The target was a GAF domain-containing protein from Cyanophyceae (residues written without a prefix): MQLPAALETVFADNSEPDAIFQALLPALCNELQTDRCFLYLRNPHNQKGKVAYCWRRSAEIPDVTDSEWSKEPESLAAEDPLFSAALQAKPSVYVEDVETANPEVVNLAFERKHFGHRALIHAHLCEDDLLWGILQPCIFGKPRAWSESDRAIITELEQRLTPLAITYVKTVGM

The starting antibody Fv (heavy chain H:, light chain L:, each numbered sequentially) was: VH: QVQLQQSDAELVKPGASVKISCKASGYTFTGVAIHWAKQKPEQGLEWIGYIKPSNGATKYNEKFKGKATLTADKSSSTAYMQLNSLTSEDSAVYFCKREGGDHWGQGTTLTVSS VL: DIQMTQSPASLSVSVGETVTITCRASENVFYRLAWYQQKQGKSPQLLVYAADDLADGVPSRFSGSGSGTQYSLKINSLQSEDFGSYYCQHRYGGIPTFGGGTRLEIK

The predicted pose of the binder on its target:
């Protein structure tokens, strides 16, 4: 599937992972009409990661960008079922409403503590069953039904972003 | 092993400029940001800014905009911080730090004295 | 910019005592709060990140807690090697900012 024109332009105009990641997040939020998008990047071989990029529609929305790469706490998978699913390279998760989601899929207290969103996509950037990143567009204040068009965009982005995430993480030496 | 080797202590006159270096080894220099921090005696650490060596992108603490300029030289794997218009308030130890883990340079003492 | 207010500025205590150091942010930092220990003449060393996660090799007598704008570092049963300076740092929004520090001295 071909991406919407605005997203294709991001890839056409940029070749370096850093430049693509910076331009992609605002373009994706405009395309999906979401309030924030962040990109979590990690090295599956040493479990160090960070939210490397975050775009938000307004200053009222928490900027979750991390200033440091950190070892993921060993308890994180037990506390965050979405992260656990990502680590297992399971399909991406589309959460219409954290407040009514299955507790086995979404830990509401965890989402409120760390992110504050109401609806989200937890898109898994995996290769060979190893998780290299998570792309996470989200909405504050209201639920969202994720359309087939939304899902198709995310599925294509998973394919295009995964090699860039791997390149980025290997280049940073983490 | 990751190593950040900073330039030697500096003694400079008020009004001068100084350029402190931070030479990186043991990892891919262009892969991570280098952060800089200031520490005066008996005072806390202050974050100055960072530079991403891959493309030269910088971010500064508002307090240090105009005072500090961060650059990087990919060919020598060295990050630099230039401090301008020095006053006695700039006398401090300055650290570089690699993003990702607990990797600090040894610190560079700057003394601004007339 | 988020301002960090750390207290107390200094503390004189004996080995075996328990201390708590606090750090207040001017706005919510969403658990993106680290604590560092610094010995005189040395670079800072990470103790706690993400408000309550211990860095590798840090003794369990250290613990972090807090949420929102209020965070604490607790040191149970102080050892002689624990004296020195302590700094909080927020890591929110990709812009790290330090607190003013707490000097922990032997009584």
């Amino acid at each position: 599937m071909q991406l919407p024109a605005a997203l294709e332009t991001v890839f056409a105009d940029n070749s370096e992972p850093d430049a693509i990641f910076q331009a992609l997040l605002p373009a994706l939020c405009n395309e999906l009409q979401t309030d924030r998008c962040f990109l979590y990047l990690r090295n599956p071989h040493n479990q160090k990661g960070k939210v490397a990029y975050c775009w938000r529609r307004s200053a009222e929305i928490p900027d979750v960008t991390d200033s440091e790469w950190s070892k993921e706490p060993e308890s994180l998978a037990a506390e965050d079922p979405l992260f656990s699913a990502a680590l297992q390279a399971k399909p991406s998760v589309y959460v219409e409403d954290v407040e009514t989601a299955n507790p086995e899929v979404v830990n509401l207290a965890f989402e409120r503590k760390h992110f504050g969103h109401r609806a989200l996509i937890h898109a898994h950037l995996c290769e060979d069953d190893l998780l290299w990143g998570i792309l996470q567009p989200c909405i504050f204040g209201k639920p969202r039904a994720w359309s087939e068009s939304d899902r198709a965009i995310i599925t294509e982005l998973e394919q295009r972003l995964t090699p860039l995430a791997i390149t980025y993480v290997k280049t940073v030496g983490m | 092993q990751v190593q950040l080797q900073q330039s030697d202590a500096e003694l400079v006159k008020p009004g001068a400029s100084v350029k402190i270096s931070c030479k990186a080894s043991g990892y891919t220099f262009t892969g991570v940001a280098i952060h800089w921090a200031k520490q005066k005696p008996e005072q806390g650490l202050e974050w100055i800014g960072y530079i991403k060596p891959s493309n030269g992108a910088t971010k500064y603490n508002e307090k240090f905009k105009g005072k500090a300029t961060l650059t990087a030289d990919k060919s020598s794997s060295t990050a630099y911080m230039q401090l301008n218009s020095l006053t006695s308030e700039d006398s401090a130890v300055y650290f570089c730090k690699r993003e990702g883990g607990d990797h600090w340079g040894q610190g560079t003492t700057l003394t601004v004295s007339s | 910019d988020i301002q960090m207010t750390q207290s107390p500025a200094s503390l004189s205590v004996s080995v075996g005592e328990t201390v708590t150091i606090t750090c207040r942010a001017s706005e919510n930092v969403f658990y993106r709060l680290a604590w560092y220990q610094q010995k005189q003449g040395k670079s800072p060393q990470l103790l706690v990140y993400a408000a309550d996660d211990l860095a590798d090799g840090v003794p369990s007598r250290f613990s972090g807690s807090g949420s929102g704008t209020q965070y604490s570092l607790k040191i149970n049963s102080l050892q002689s090697e624990d004296f020195g300076s302590y700094y909080c740092q927020h890591r929110y929004g990709g812009i790290p900012t330090f607190g003013g520090g707490t000097r922990l001295e032997i009584k």

Every structure and binding outcome here came from prediction, and none from measurement.

The first trial made H:E99T+L:F30H. H:E99 had formed a salt bridge with K50 and rested against W69, while L:F30 lay on P62. The predicted outcome for engagement of the target was a loss. The model could not place the antibody reliably, perhaps because short, neutral threonine could not pair with the lysine, though either mutation could have been responsible.

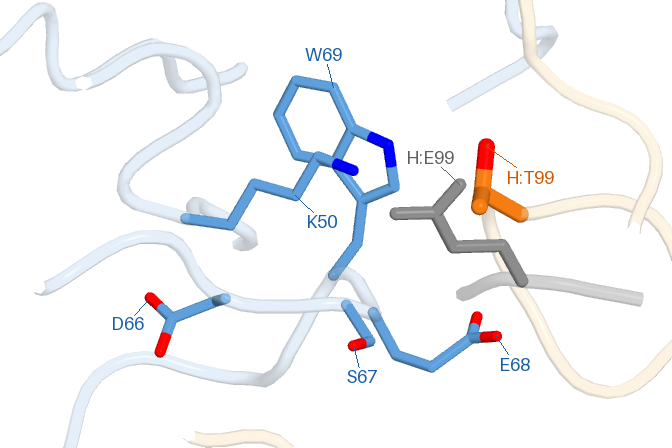
H:E99T is shown with the old side chain gray, the new one orange, and target residues including K50 and W69 blue. In every panel, a dashed line is a polar contact in that particular model; only those that persist from model to model count as bonds in the text.

Next came H:V32Y+L:R91N. H:V32 had sat against V172, and L:R91 against E68. Per the model, the pair probably impaired recognition of the target. No dependable complex emerged. Tyrosine may have crowded a small hydrophobic contact, or asparagine may have lacked the reach and charge that suited arginine to an acidic neighbor.

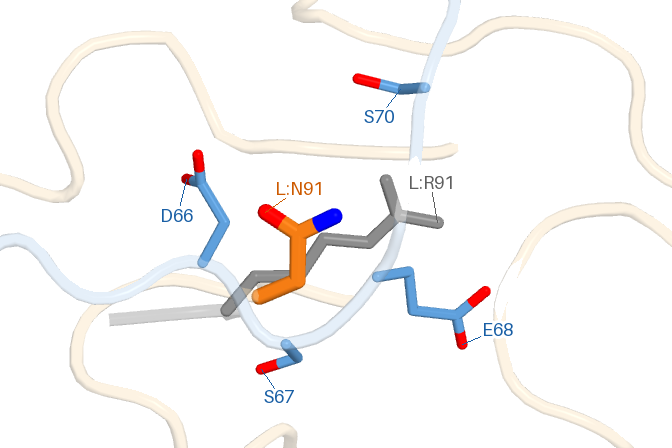
L:R91N is shown with target residues D66, S67, E68 and S70.

H:V32H+L:F30L altered the residues touching V172 and P62, respectively. Given these mutations, the model expected diminished binding. The new contacts were uncertain, but a second setback with a ring at H:32 suggested that the site preferred compact valine.

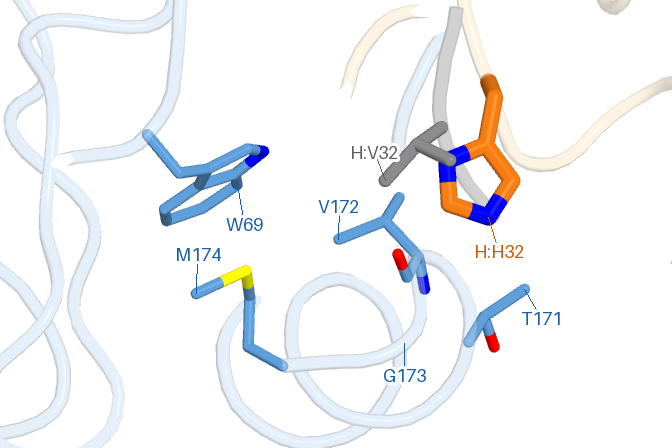
H:V32H is shown near target residues W69, V172 and M174.

L:Y49V+L:Y92S replaced two tyrosines. The framework residue L:Y49 had lain against S70 and hydrogen-bonded to the K71 backbone. L:Y92, in CDR-L3, had covered P62 and D63 and bonded to the D63 backbone. The computed result was a loss of engagement, with no trustworthy binding geometry. The smaller side chains plausibly gave up too much surface along with those bonds.

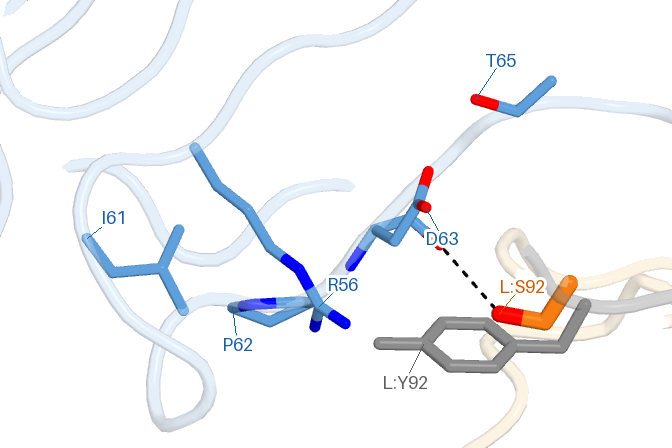
L:Y92S is shown beside target residues P62, D63 and T65.

L:Y49L+L:Y92I exchanged the same backbone-bonding tyrosines for leucine and isoleucine. Per the model, this probably left recognition intact, and the starting design remained the running best. L:L49 only grazed S70, L:I92 settled against D63 and V64, and H:T28 lost its packing with T171. Larger aliphatic residues apparently compensated for the missing hydrogen bonds where valine and serine had not.

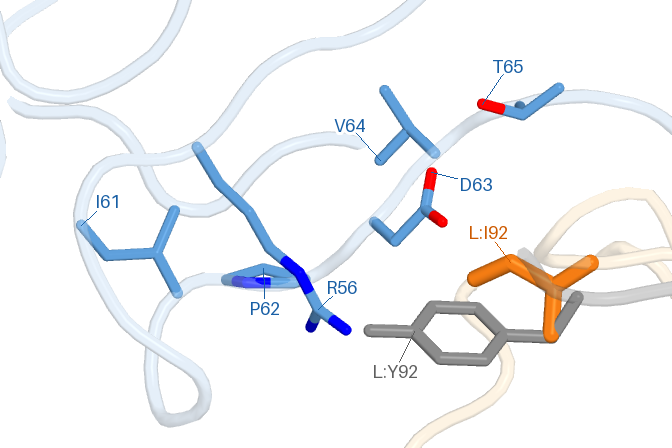
L:Y92I is shown beside target residues P62, D63 and V64.

In H:G101E+L:F30L, the CDR-H3 glycine had only skimmed E68 and W69, while the phenylalanine had contacted P62. The model expected improved binding, and this became the running best. H:E101 lightly touched W69 and S70, and L:L30 brushed P62, V64, K113 and H114. These faint contacts did not explain the gain, although tolerance of L:F30L here pointed toward H:V32H as the earlier liability.

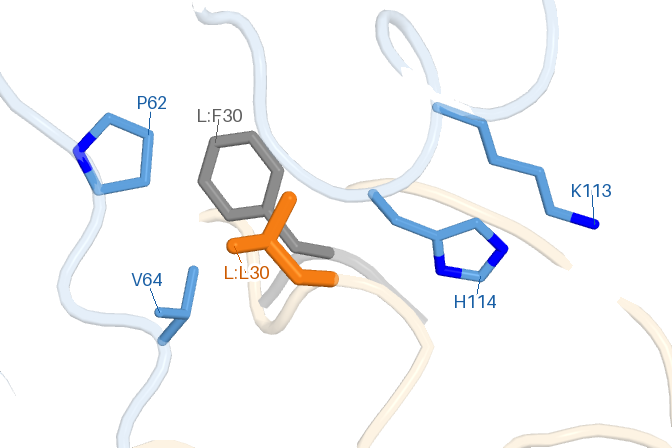
L:F30L is shown among target residues P62, V64, K113 and H114.

H:V32F+L:G94H followed. In the running best, H:V32 nestled against V172 and M174, and L:G94 just reached S67. The predicted effect on engagement was a loss. The complex could not be modelled with confidence, possibly because one or both rings lacked room.

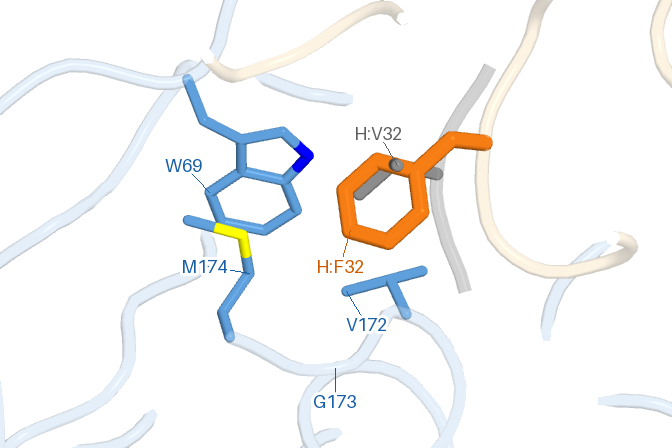
H:V32F is shown with target residues W69, V172, G173 and M174.

L:Y92R+L:P96T changed CDR-L3, where tyrosine had held D63 by packing and a hydrogen bond, and proline had leaned on S67. According to the model, the pair probably enhanced recognition, and both were carried forward. L:R92 kept the bond to the D63 backbone, despite approaching the similarly charged R56. L:T96 made no lasting contact, but the backbones of L:G94 and L:I95 gained hydrogen bonds to S67. Removing the rigid proline may have let the loop adjust to form them.

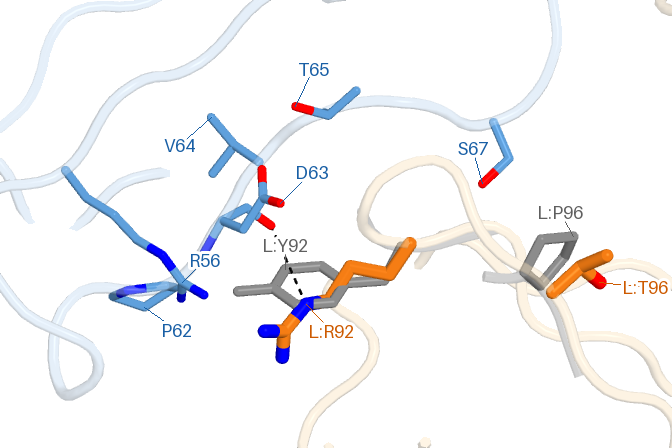
L:Y92R+L:P96T is shown with target residues including R56, D63 and S67.

L:Y49K+L:R92E replaced the tyrosine at S70 and K71 and the arginine bonded to D63 near R56. Given this pair, the model expected greatly diminished binding and found no reliable arrangement. Glutamate might have seemed a natural partner for R56, but repulsion from D63, or loss of the tyrosine's contacts, could have outweighed that attraction.

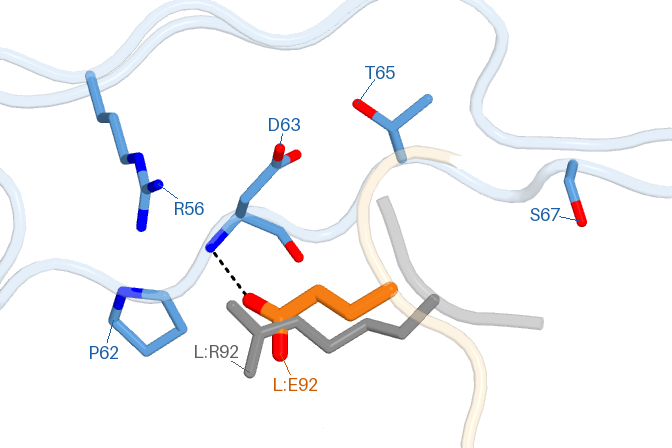
L:R92E is shown near target residues R56, P62 and D63.

Before L:Y31I+L:G94R, L:Y31 had rested on K113 and H114, and the L:G94 backbone had bonded to S67. The modelled outcome was poorer engagement. L:I31 had no stable contact, L:R94 merely brushed A52, Y53 and T65, and both L:94 and L:I95 lost their bonds to S67. Lost aromatic packing and a disturbed loop were both plausible causes.

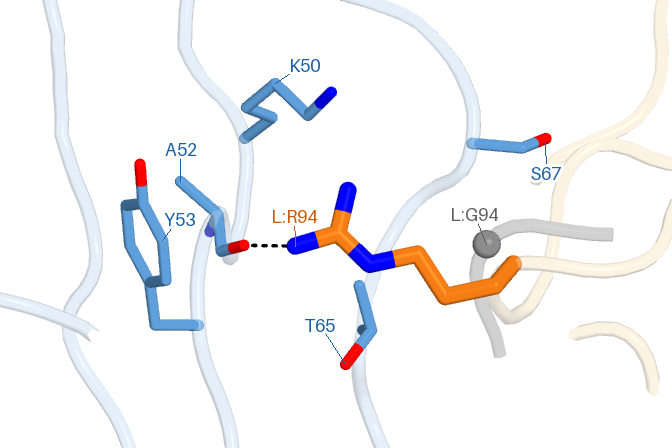
L:G94R is shown with target residues A52, Y53, T65 and S67.

H:G100I+L:Y31R changed a glycine whose backbone bonded to E68, along with the tyrosine at K113 and H114. Per the model, recognition was probably impaired. H:I100 traded its hydrogen bond for packing against K48, W69 and M174, while L:R31 put positive charge against K113. Elsewhere, H:E101 gained a salt bridge to K48 and L:Q89 a hydrogen bond to E68, but H:K52 lost its salt bridge to D18. Repulsion and broken bonds apparently cost more than the additions returned.

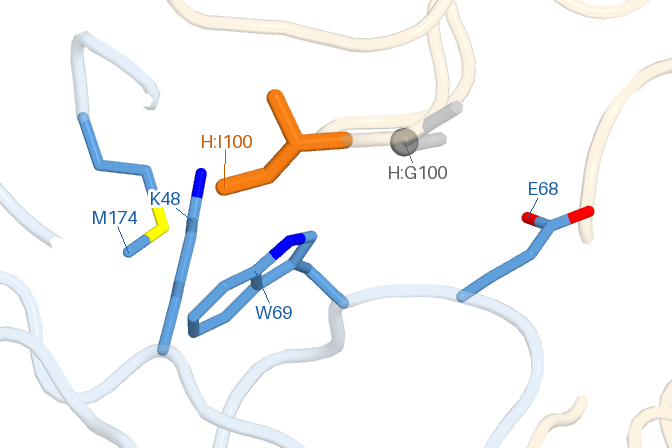
H:G100I is shown among target residues K48, E68, W69 and M174.

L:D53N+L:R92Y neutralized a CDR-L2 aspartate lying against P73 and restored tyrosine where arginine had bonded to D63. The model expected improved binding, making this the running best. L:N53 stayed on P73, L:Y92 kept the backbone bond and regained packing against D63, and L:L30 closed onto P62. Relief of repulsion from R56 was a likely contributor, and a neutral amide may also have suited the nonpolar proline. This hinted that L:P96T had driven the earlier gain.

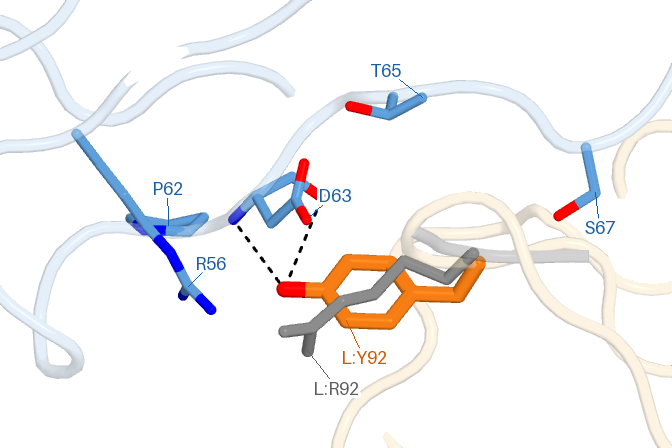
L:R92Y is shown beside target residues R56, P62 and D63.

H:V32F+L:D56Y paired the valine touching V172 and M174 with an aspartate that had no persistent target contact. The predicted outcome for engagement was a large loss. H:F32 contacted G173 and M174 but no longer V172, while L:Y56 still found no partner. This fitted a size limit at H:32, although an indirect effect of L:D56Y remained possible.

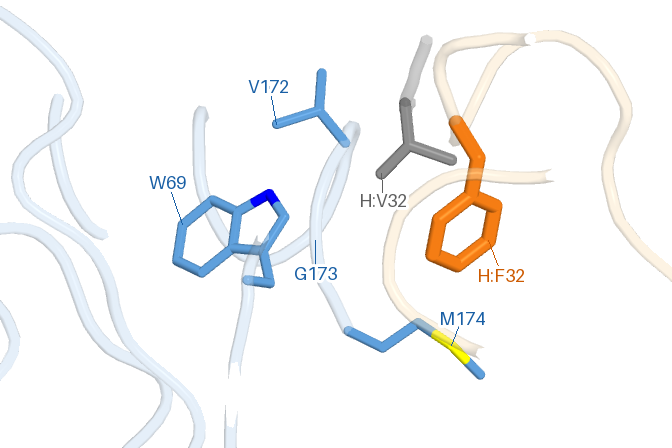
H:V32F is shown near target residues V172, G173 and M174.

H:G31N+L:G93H replaced two glycines. H:G31 had skimmed T171 and V172, and L:G93 had bonded to T65, backbone to backbone. Per the model, this probably impaired recognition severely. Yet H:N31 pressed against T171 and V172, and L:H93 kept the T65 bond while adding packing and a hydrogen bond at D63. The contacts did not explain the loss. Perhaps the loops needed backbone angles that glycine adopts most easily.

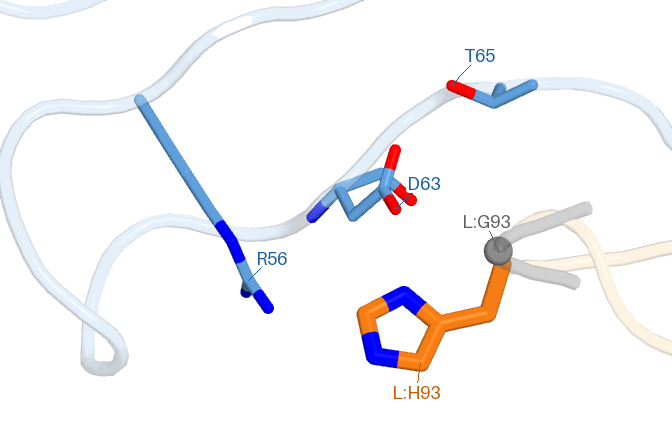
L:G93H is shown with target residues R56, D63 and T65.

In H:H35K+L:Q89W, both original residues had lightly touched E68, and the histidine also S67. Given these mutations, the model expected diminished binding. H:K35 formed a salt bridge with E68 and bonded to the S67 backbone, L:T96 also bonded to S67, and L:W89 stayed marginal. However, H:V32 lost its packing with V172, H:E99 its packing with E68, and L:I95 its bond to S67. The new interactions seemed to displace more useful ones.

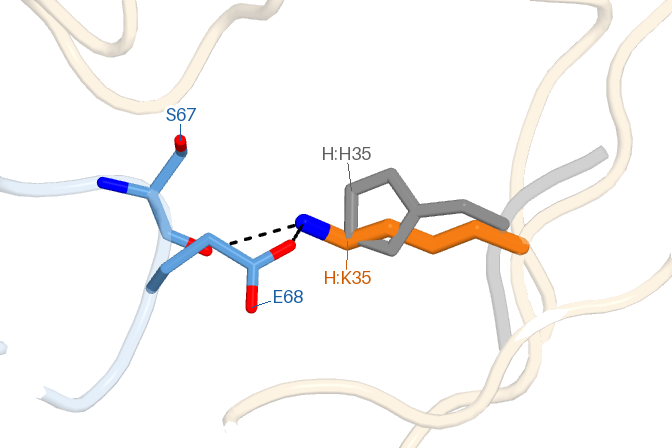
H:H35K is shown beside target residues S67 and E68.

H:T28A+L:G94T altered two light contacts, those of H:T28 with T171 and V172 and of L:G94 with T65, D66 and S67. The computed outcome was a large loss of engagement. Both replacements still made only glancing contact, and L:G93 even gained backbone hydrogen bonds to S67, so the contacts offered no explanation. Still, every trial replacing L:G94 had fared worse, suggesting that the loop needed glycine there.

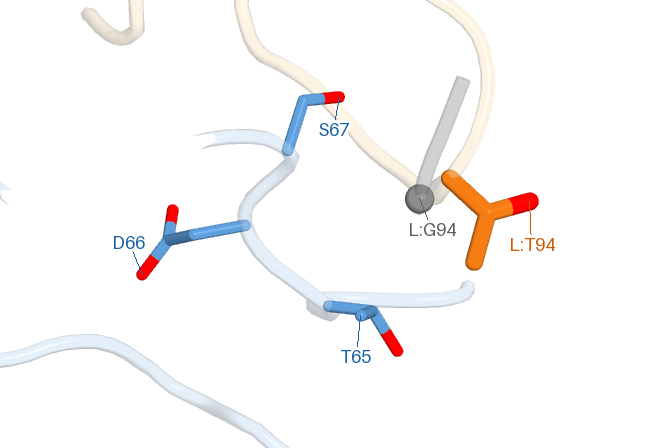
L:G94T is shown with target residues T65, D66 and S67.

The best design overall carried H:G101E+L:F30L+L:D53N+L:P96T and was predicted to bind far better than the start, with a confidently modelled interface: VH: QVQLQQSDAELVKPGASVKISCKASGYTFTGVAIHWAKQKPEQGLEWIGYIKPSNGATKYNEKFKGKATLTADKSSSTAYMQLNSLTSEDSAVYFCKREGEDHWGQGTTLTVSS VL: DIQMTQSPASLSVSVGETVTITCRASENVLYRLAWYQQKQGKSPQLLVYAADNLADGVPSRFSGSGSGTQYSLKINSLQSEDFGSYYCQHRYGGITTFGGGTRLEIK

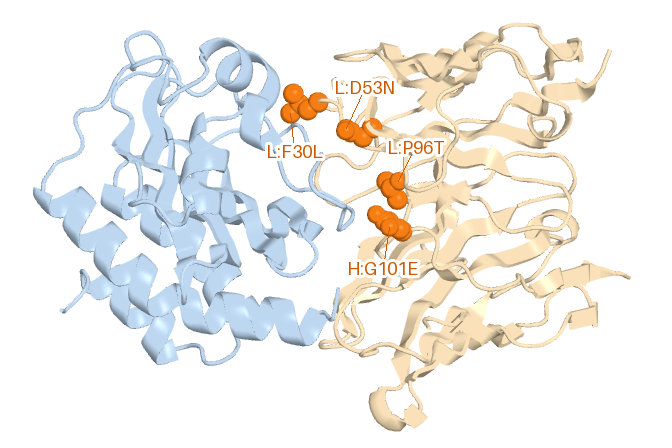
The final complex is shown with the target pale blue, the binder pale orange, and side chains that differ from the start as orange spheres.

The predictions favored a binder that followed the target loop from P62 to P73, hydrogen-bonding to its backbone and matching nearby charges. In the best design, basic L:R32 and H:K97 paired with D66 and E68, acidic H:E99 and H:E101 paired with K50 and K48, and H:N55 hydrogen-bonded to D18. Of these, L:R32, H:K97 and H:N55 were never varied. Tyrosines at L:49 and L:92 combined packing with bonds to the target backbone, though leucine and isoleucine together were tolerated. The model also preferred compact valine at H:32, tyrosine at L:31 against K113, leucine at L:30 by P62, neutral asparagine at L:53 by P73, and threonine over proline at L:96, beside the CDR-L3 backbone that held T65 and S67.

The predictions argued against rings at H:32, positive charge next to K113 or R56, crowding around E68, and replacing the glycines at H:100, L:93 and especially L:94. Because mutations came in pairs, each single-position preference remained an inference. Added contacts often accompanied weaker predicted binding, so preserving the fit of the loops appeared to matter more than touching more of the target.